The target was a bacterial 6-O-methylguanine DNA methyltransferase DNA binding domain protein, with this sequence: MAVDIASFRKDVYSIVASIPRGRVLSYGQVAWLTGHPTHCRLVGSVLHGAAESDGLPCHRVVNSAGRTVPGWQEQRRLLEAEGITFRPNGCVDMKKWQWKLE

The starting binder was a nanobody (VHH) of 126 residues: EVQLVESGGGLVQPGGSLRLSCAASGFKDFKMYYIHWVRRAPGKGEELVARIHPLLGSTYYADSVKGRFTISADISKNTAYLQMNSLRVEDTAVYYCARSLGVDPDDSDFSPVDHWGQGTLVTVSS

Backbone model:
Amino acid sequence: MAVDIASFRKDVYSIVASIPRGRVLSYGQVAWLTGHPTHCRLVGSVLHGAAESDGLPCHRVVNSAGRTVPGWQEQRRLLEAEGITFRPNGCVDMKKWQWKLE
Amino acid sequence: EVQLVESGGGLVQPGGSLRLSCAASGFKDFKMYYIHWVRRAPGKGEELVARIHPLLGSTYYADSVKGRFTISADISKNTAYLQMNSLRVEDTAVYYCARSLGVDPDDSDFSPVDHWGQGTLVTVSS
């Protein structure tokens, strides 16, 4: 359960910086890729602090259903500028745009 | 197709050194996969020896090899290495390279592997 926050933040930043333009990952995928699959909320917390100062492509992280961050209106616009399409329910079409690392 | 090809095994005397290589091909994004070294000694089960995440740089070593073995990765060559120093007879085994995208949080087990190499034999004998 104990996670070194500084190390976790560094790892999350590295993973998010690696997401290709035109692809997305979910918070759960990012957590899993750090080796801490139960810490998806901490991923969100870490990325919230990063979006203002670090230039990371945080807009490329969505929830497992493809939902963007509530209140971040620019996120959808940024994703659409990369060619990412949304389903009628307002979520990213994850079957099409989720980064497939298989 | 995904391939992991091990090399560098051989016969060495106790106290000697070997460097194993694991050359990966046939898949994108090598840096995003954990690379494991797993060994199987005659008559024994599999033992996770070391693991590295090439992008994140994190490593794990079995207690039996800590301080003697060093795992590393060269992302530009899609290759991981296991430097084995101060070798002992009990290190004799076939060494396999393996990959996984994630790990289980249980430190006692190696992660779910989706591809294995063919193995390279290391024999430590006087």

Residues are numbered sequentially along each chain, not by an antibody convention. The site on the target comprised a helical face bearing Asp11, Ser14 and Ile15, a helical stretch at Trp32 to Thr34 with the loop after it, and the C-terminal tail around Trp99 and Leu101. In the starting binder, Asp29, Met32 and Tyr33 of CDR1 met the tail, while Leu55 and Leu56 of CDR2 lay against the helical face. The binder's own Leu101, in CDR3, rested on target Trp32, Leu33 and Leu101. All structures and effects on binding were computed, and none was tested by experiment.

Following p.Met32Leu, the binder was predicted to hold the target far less tightly than the starting design did. Met32 in CDR1 had rested against target Trp99 and Leu101, whereas the leucine variant could not be placed reliably on the target. Leucine is similarly hydrophobic but shorter and branched, which suggested that methionine's reach or flexibility mattered. The starting design remained the current lead.

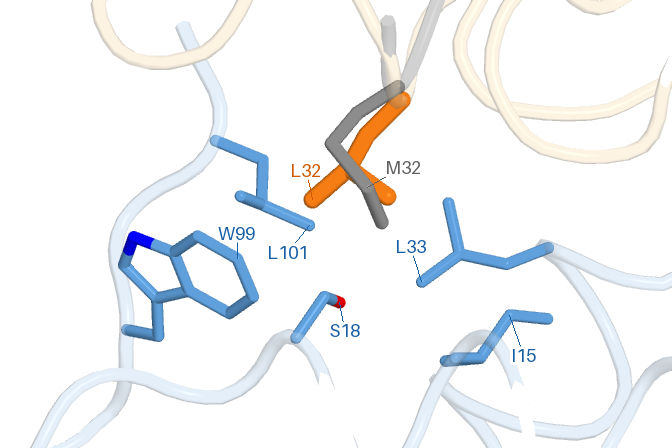
The p.Met32Leu substitution is shown with the old side chain in gray, the new one in orange, and target Ile15, Ser18, Leu33, Trp99 and Leu101 in blue. Throughout, dashed lines are the polar contacts of just the one model drawn; a bond that most other predictions lack is treated as absent in the text.

The predicted affinity of the p.Met32Leu + p.Gly102Met variant sank far below that of the current lead. Besides altering the contact with target Trp99 and Leu101, it put a long side chain on a CDR3 glycine that had only grazed target Trp32. Again no dependable binding mode emerged. The added methionine did not rescue the leucine, and its own effect could not be separated.

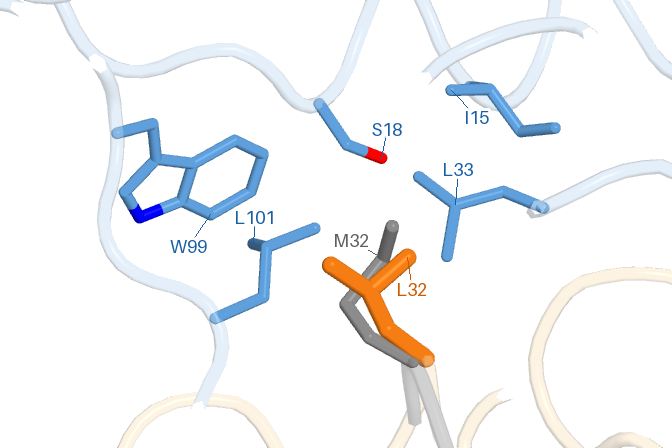
The p.Met32Leu substitution of this pair is shown among target Ile15, Ser18, Leu33, Trp99 and Leu101.

For p.Asp29Met, the computed effect was strongly unfavorable for binding. Asp29 in CDR1 had touched target Leu101, so a nonpolar replacement was chemically plausible. The modeled complex was too uncertain, however, to supply contacts that could explain the loss.

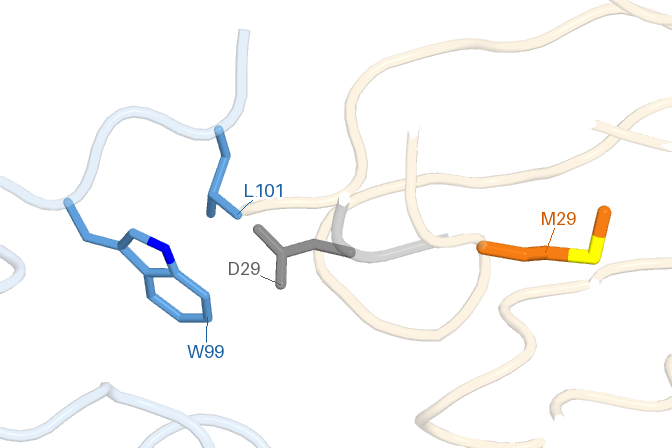
The p.Asp29Met variant is overlaid on the earlier design's pose, beside target Trp99 and Leu101.

The p.Asp29Trp mutant was expected to bind more avidly than the current lead. Where aspartate had met only target Leu101, tryptophan lay against Pro20, Trp99, Leu101 and Glu102 and formed a hydrogen bond to the Glu102 backbone. In CDR3, binder Pro105 also gained contact with target Pro37. Since methionine had fared poorly, the benefit probably came from the broad indole ring and its ability to donate a hydrogen bond, beyond simple hydrophobicity. This variant became the current lead.

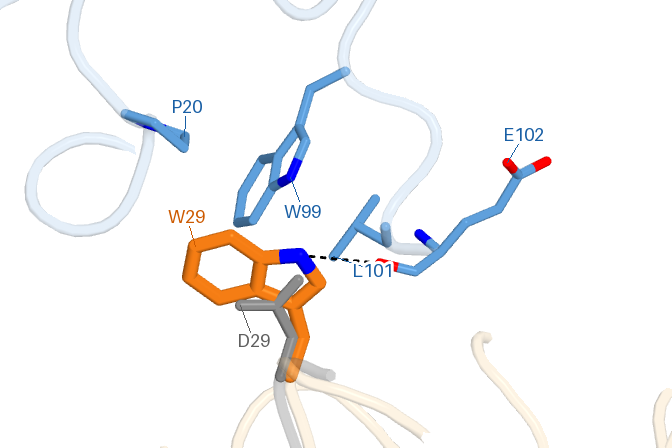
The p.Asp29Trp substitution is shown with target Pro20, Trp99, Leu101 and Glu102.

Following p.Tyr33Leu, binding was predicted to be much weaker than in the current lead. Tyr33 in CDR1 had formed a hydrogen bond to the backbone of target Leu101, and with leucine the binder found no convincing position. A leucine side chain has neither the hydroxyl nor the ring that holds it out, so the substitution probably removed an anchor to the tail.

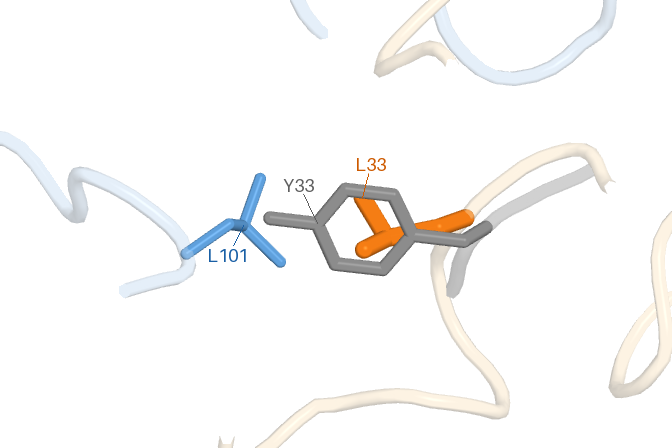
The p.Tyr33Leu substitution is shown beside target Leu101.

The modeled affinity of the p.Tyr34Phe variant rose above that of the current lead. Tyr34 in CDR1 had been hydrogen bonded to the backbone of target Thr34 and Gly35. Phenylalanine packed against those same residues, and binder His53 gained a hydrogen bond to the backbone of target Leu33. Removing the hydroxyl may have let the ring and its neighbors settle into a better fit, outweighing the lost polar interaction. The substitution was carried forward with Trp29.

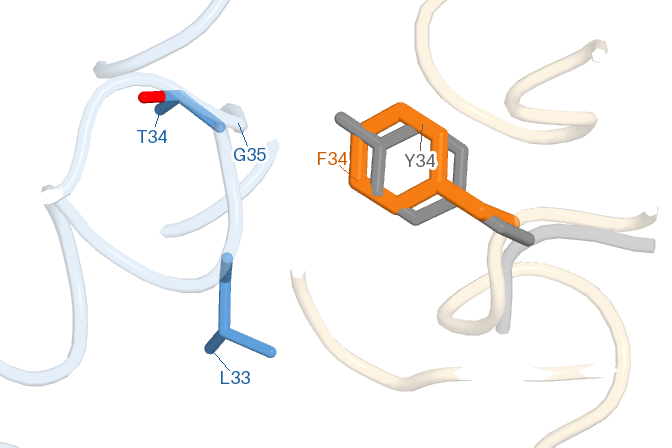
The p.Tyr34Phe substitution is shown with target Leu33, Thr34 and Gly35.

For p.Asp104Asn + p.Asp107Gly, the predicted effect was favorable for binding. Neither CDR3 position made lasting contact with the target before or after the change, so the contacts did not explain the gain. Removing two negative charges might have altered the electrostatics or the preferred shape of the loop, but neither substitution could be credited alone. Both joined the current lead.

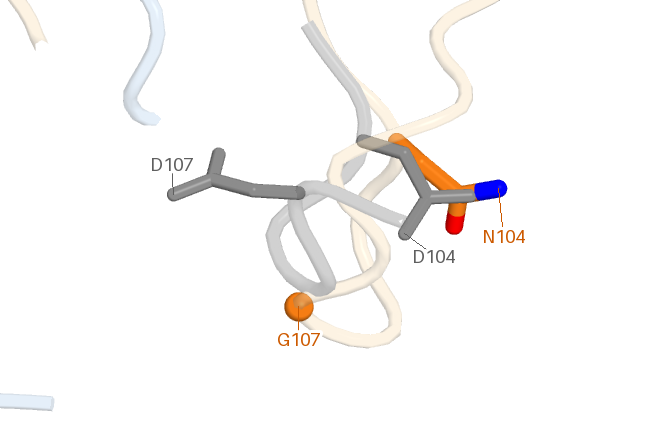
The p.Asp104Asn + p.Asp107Gly substitutions are shown, with no target residue near enough to be drawn.

Made in this updated background, the p.Met32Leu mutant was expected to bind less avidly than the current lead. Binder Met32 now reached target Ile15 and Ser18 as well as Trp99 and Leu101. Leucine kept the tail contacts but lost those on the helix, and binder Trp29 lost touch with target Pro20. The penalty was milder than in the starting design, but it again suggested that methionine's longer, unbranched chain better suited the space between helix and tail.

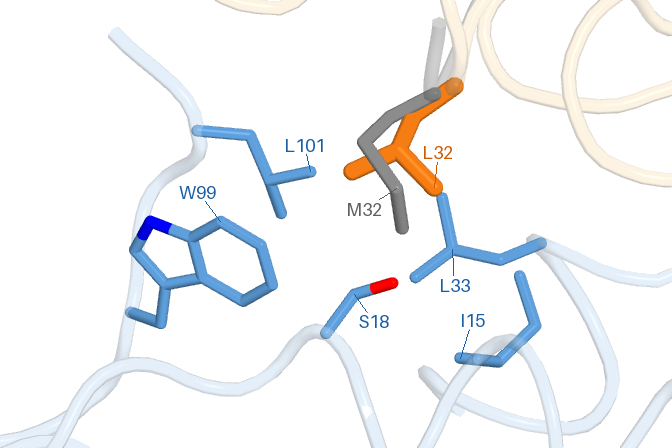
The p.Met32Leu substitution is shown near target Ile15, Ser18, Leu33, Trp99 and Leu101.

Following p.Phe34Tyr, the binder was predicted to hold the target far less tightly than the current lead did. The restored tyrosine only brushed target Leu33, Thr34 and Gly35, without recovering its original hydrogen bonds. Binder His53 lost its hydrogen bond to target Leu33, binder Leu101 lost its packing on that residue, and binder Met32 parted from target Ser18. A single hydroxyl thus appeared to disturb the seating of all three CDRs.

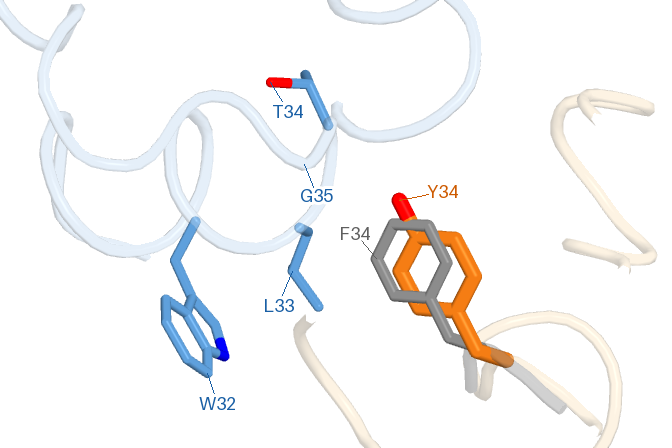
The p.Phe34Tyr substitution is shown with target Trp32, Leu33, Thr34 and Gly35.

The computed affinity of the p.His53Trp + p.Leu56Ile variant fell far below that of the current lead. In CDR2, His53 had bonded to the backbone of target Leu33, and Leu56 had covered target Asp11, Ile15 and Thr34. The double variant gave no trustworthy arrangement of the complex. Either the bulk of tryptophan or the branching of isoleucine close to the backbone could have been responsible, and this variant could not distinguish them.

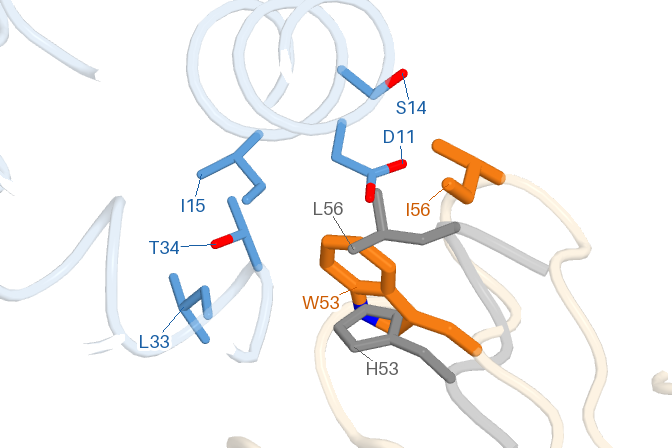
The p.His53Trp + p.Leu56Ile substitutions are shown with target Asp11, Ser14, Ile15, Leu33 and Thr34.

For p.Val103Tyr, the modeled effect was strongly unfavorable for binding. Both side chains at this CDR3 position rested on target Gly35, so the larger ring found no new partner, while binder Leu56 lost contact with target Thr34. The extra volume may have shifted the binder away from a surface that the compact valine already fitted.

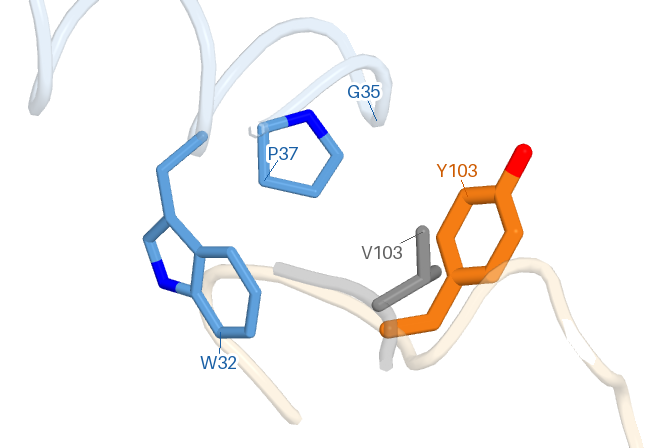
The p.Val103Tyr substitution is shown with target Trp32, Gly35 and Pro37.

The p.Lys31Ile mutant was expected to bind much less avidly than the current lead. Lys31 in CDR1 had made only glancing contact with target Ser18. Isoleucine made no persistent contact, and the neighboring binder Met32 also lost Ser18. These small changes hardly accounted for so large a penalty, although replacing a flexible, charged residue with a branched hydrophobic one might have distorted the loop.

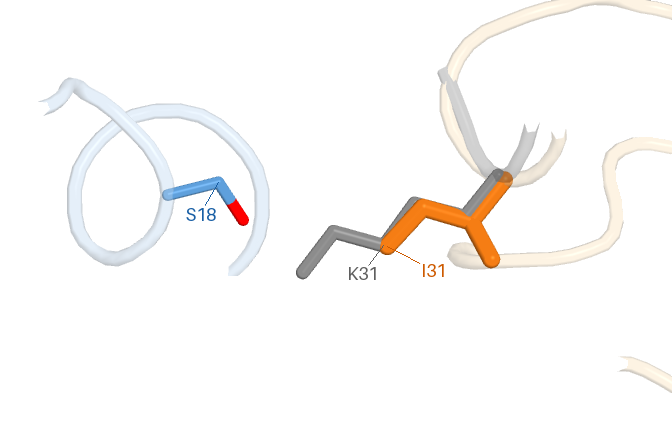
The p.Lys31Ile substitution is shown beside target Ser18.

Following p.His53Trp alone, predicted binding was far weaker than in the current lead. With the histidine that had bonded to the backbone of target Leu33 replaced, the binder again had no reliable placement, even though Leu56 was intact. Tryptophan was therefore sufficient for a large loss, probably because it was too bulky for this position. The separate effect of isoleucine at binder position 56 remained unknown.

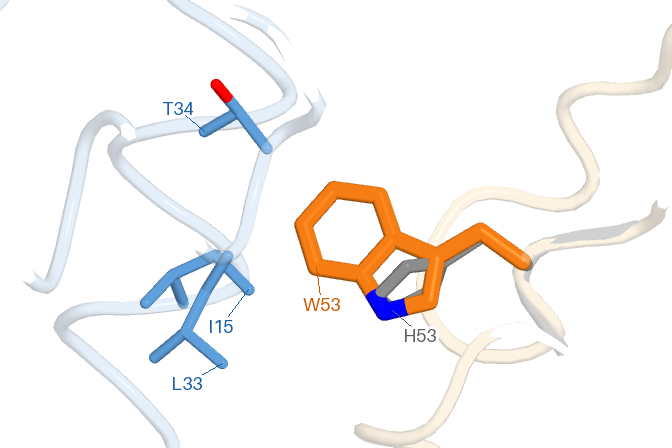
The p.His53Trp variant is overlaid on the earlier design's pose, with target Ile15, Leu33 and Thr34.

The predicted affinity of the p.Trp29Asn + p.Phe34Val variant dropped far below that of the current lead. Binder Asn29 touched only target Trp99, giving up Pro20, Leu101 and Glu102, and binder Val34 no longer held target Thr34 or Gly35. Elsewhere, binder Leu101 regained target Trp32, but binder Pro112 lost it and binder Met32 lost target Ser18. Shrinking both CDR1 aromatics presumably removed too much packing surface, though the share due to each was unresolved.

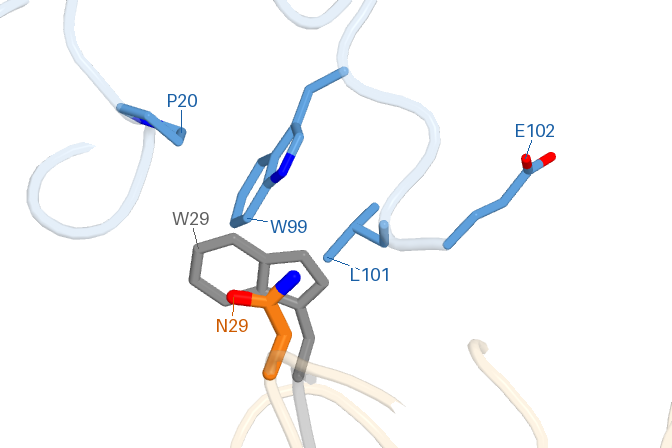
The p.Trp29Asn substitution of this pair is shown with target Pro20, Trp99, Leu101 and Glu102.

For p.Phe34Trp, the computed effect was unfavorable for binding. Tryptophan kept the contact with target Gly35 but lost the one with Thr34. The penalty was smaller than that for tyrosine, so size alone was unlikely to govern this position. The end of the target helix seemed best matched by a plain phenyl ring with no polar group.

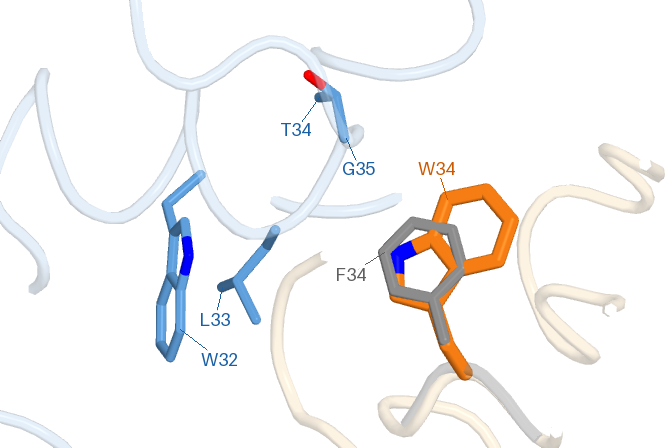
The p.Phe34Trp substitution is shown with target Trp32, Leu33, Thr34 and Gly35.

The p.Gly102Ala mutant was expected to bind far less avidly than the current lead. Alanine packed against target Trp32, which glycine had only skimmed, but binder Pro112 lost that same residue and binder Pro105 lost target Pro37. Glycine may have allowed a CDR3 conformation or a close approach that even a methyl group hindered, so that a local gain cost contacts farther along the loop.

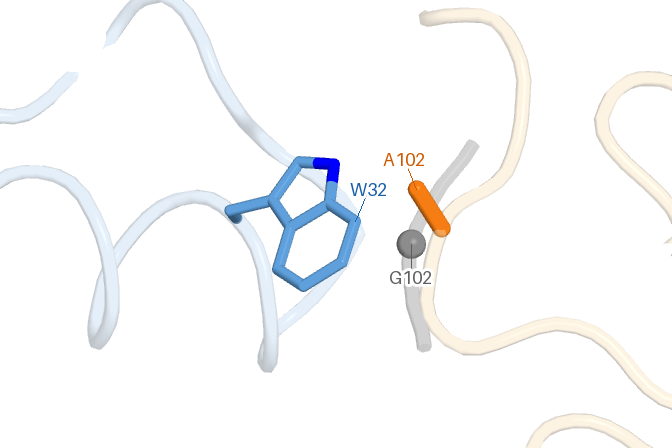
The p.Gly102Ala substitution is shown beside target Trp32.

Following p.His53Asn, the binder was predicted to hold the target less tightly than the current lead did. Asparagine made only marginal contact with target Leu33 and did not reproduce the backbone hydrogen bond. Its amide can donate such a bond but probably fell short here. Together with the larger loss for tryptophan, this suggested that histidine offered a suitable length in a limited space.

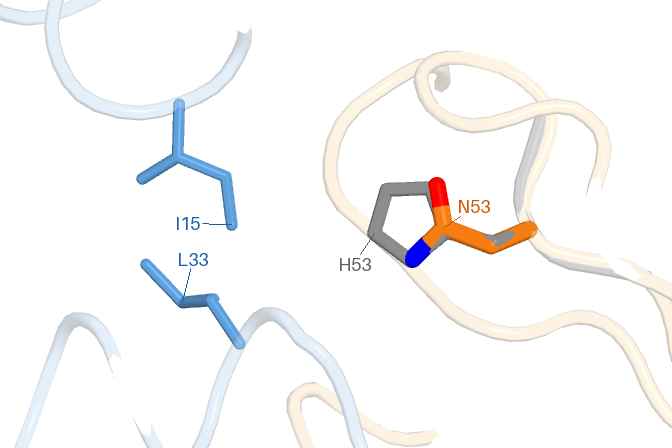
The p.His53Asn substitution is shown with target Ile15 and Leu33.

The modeled affinity of the p.Trp29Phe variant sank far below that of the current lead. Phenylalanine still lay against target Trp99 and Leu101, but it lost Pro20 and Glu102, including the backbone hydrogen bond. An aromatic ring alone appeared insufficient, which supported the inference that the indole's larger surface, its NH group, or both were important.

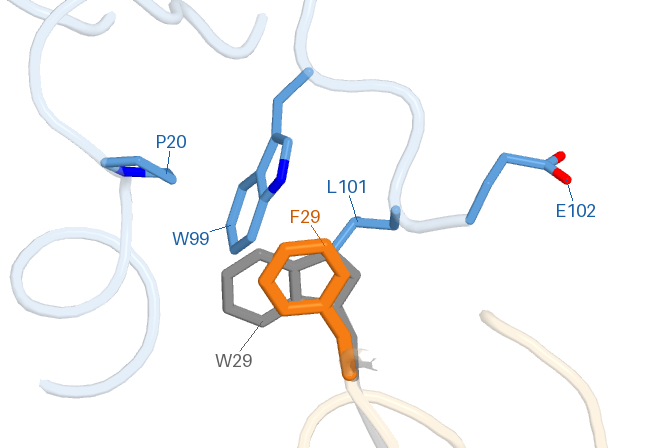
The p.Trp29Phe substitution is shown with target Pro20, Trp99, Leu101 and Glu102.

The best design of the series carried p.Asp29Trp + p.Tyr34Phe + p.Asp104Asn + p.Asp107Gly. It was predicted to bind far better than the starting design, and its interface was modeled with confidence.

Its sequence was: EVQLVESGGGLVQPGGSLRLSCAASGFKWFKMYFIHWVRRAPGKGEELVARIHPLLGSTYYADSVKGRFTISADISKNTAYLQMNSLRVEDTAVYYCARSLGVNPDGSDFSPVDHWGQGTLVTVSS

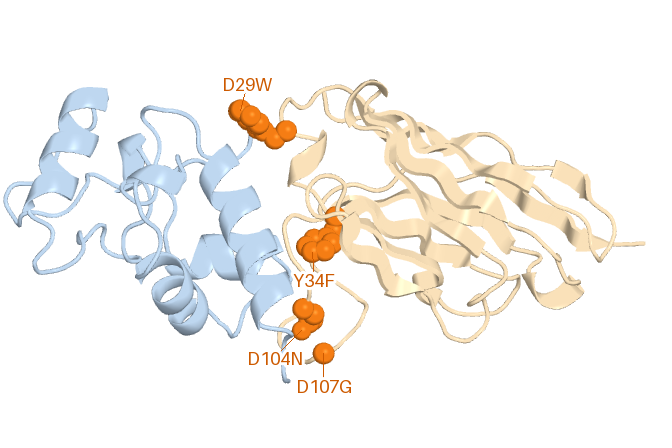
The whole final complex is shown with the target in pale blue, the binder in pale orange, and the side chains that differ from the start as orange spheres.

Overall, the predictions favored a binder that combined closely fitted hydrophobic packing with hydrogen bonds to the target's backbone. At the target's tail, they favored three CDR1 residues: tryptophan at 29 to span target Pro20 and the tail while bonding to Glu102, flexible methionine at 32 to bridge helix and tail, and tyrosine at 33 to bond to target Leu101. Around target Leu33 to Gly35, they favored phenylalanine at binder position 34, histidine at 53 and a compact valine at 103. Binder Leu55 and Leu56 covered the helix around target Ile15, and binder Leu101, Pro105 and Pro112 added nonpolar contacts from CDR3, although none of these was varied alone. That loop fared best with glycine at 102 and with asparagine and glycine together replacing the aspartates at 104 and 107.

The predictions disfavored smaller replacements for binder Trp29, leucine at 32 or 33, isoleucine in place of Lys31, a hydroxyl or a larger ring at 34, a shorter or bulkier side chain at 53, and added volume at 102 or 103. Even conservative substitutions were often predicted to be costly, and several of those losses came with broken contacts elsewhere in the interface.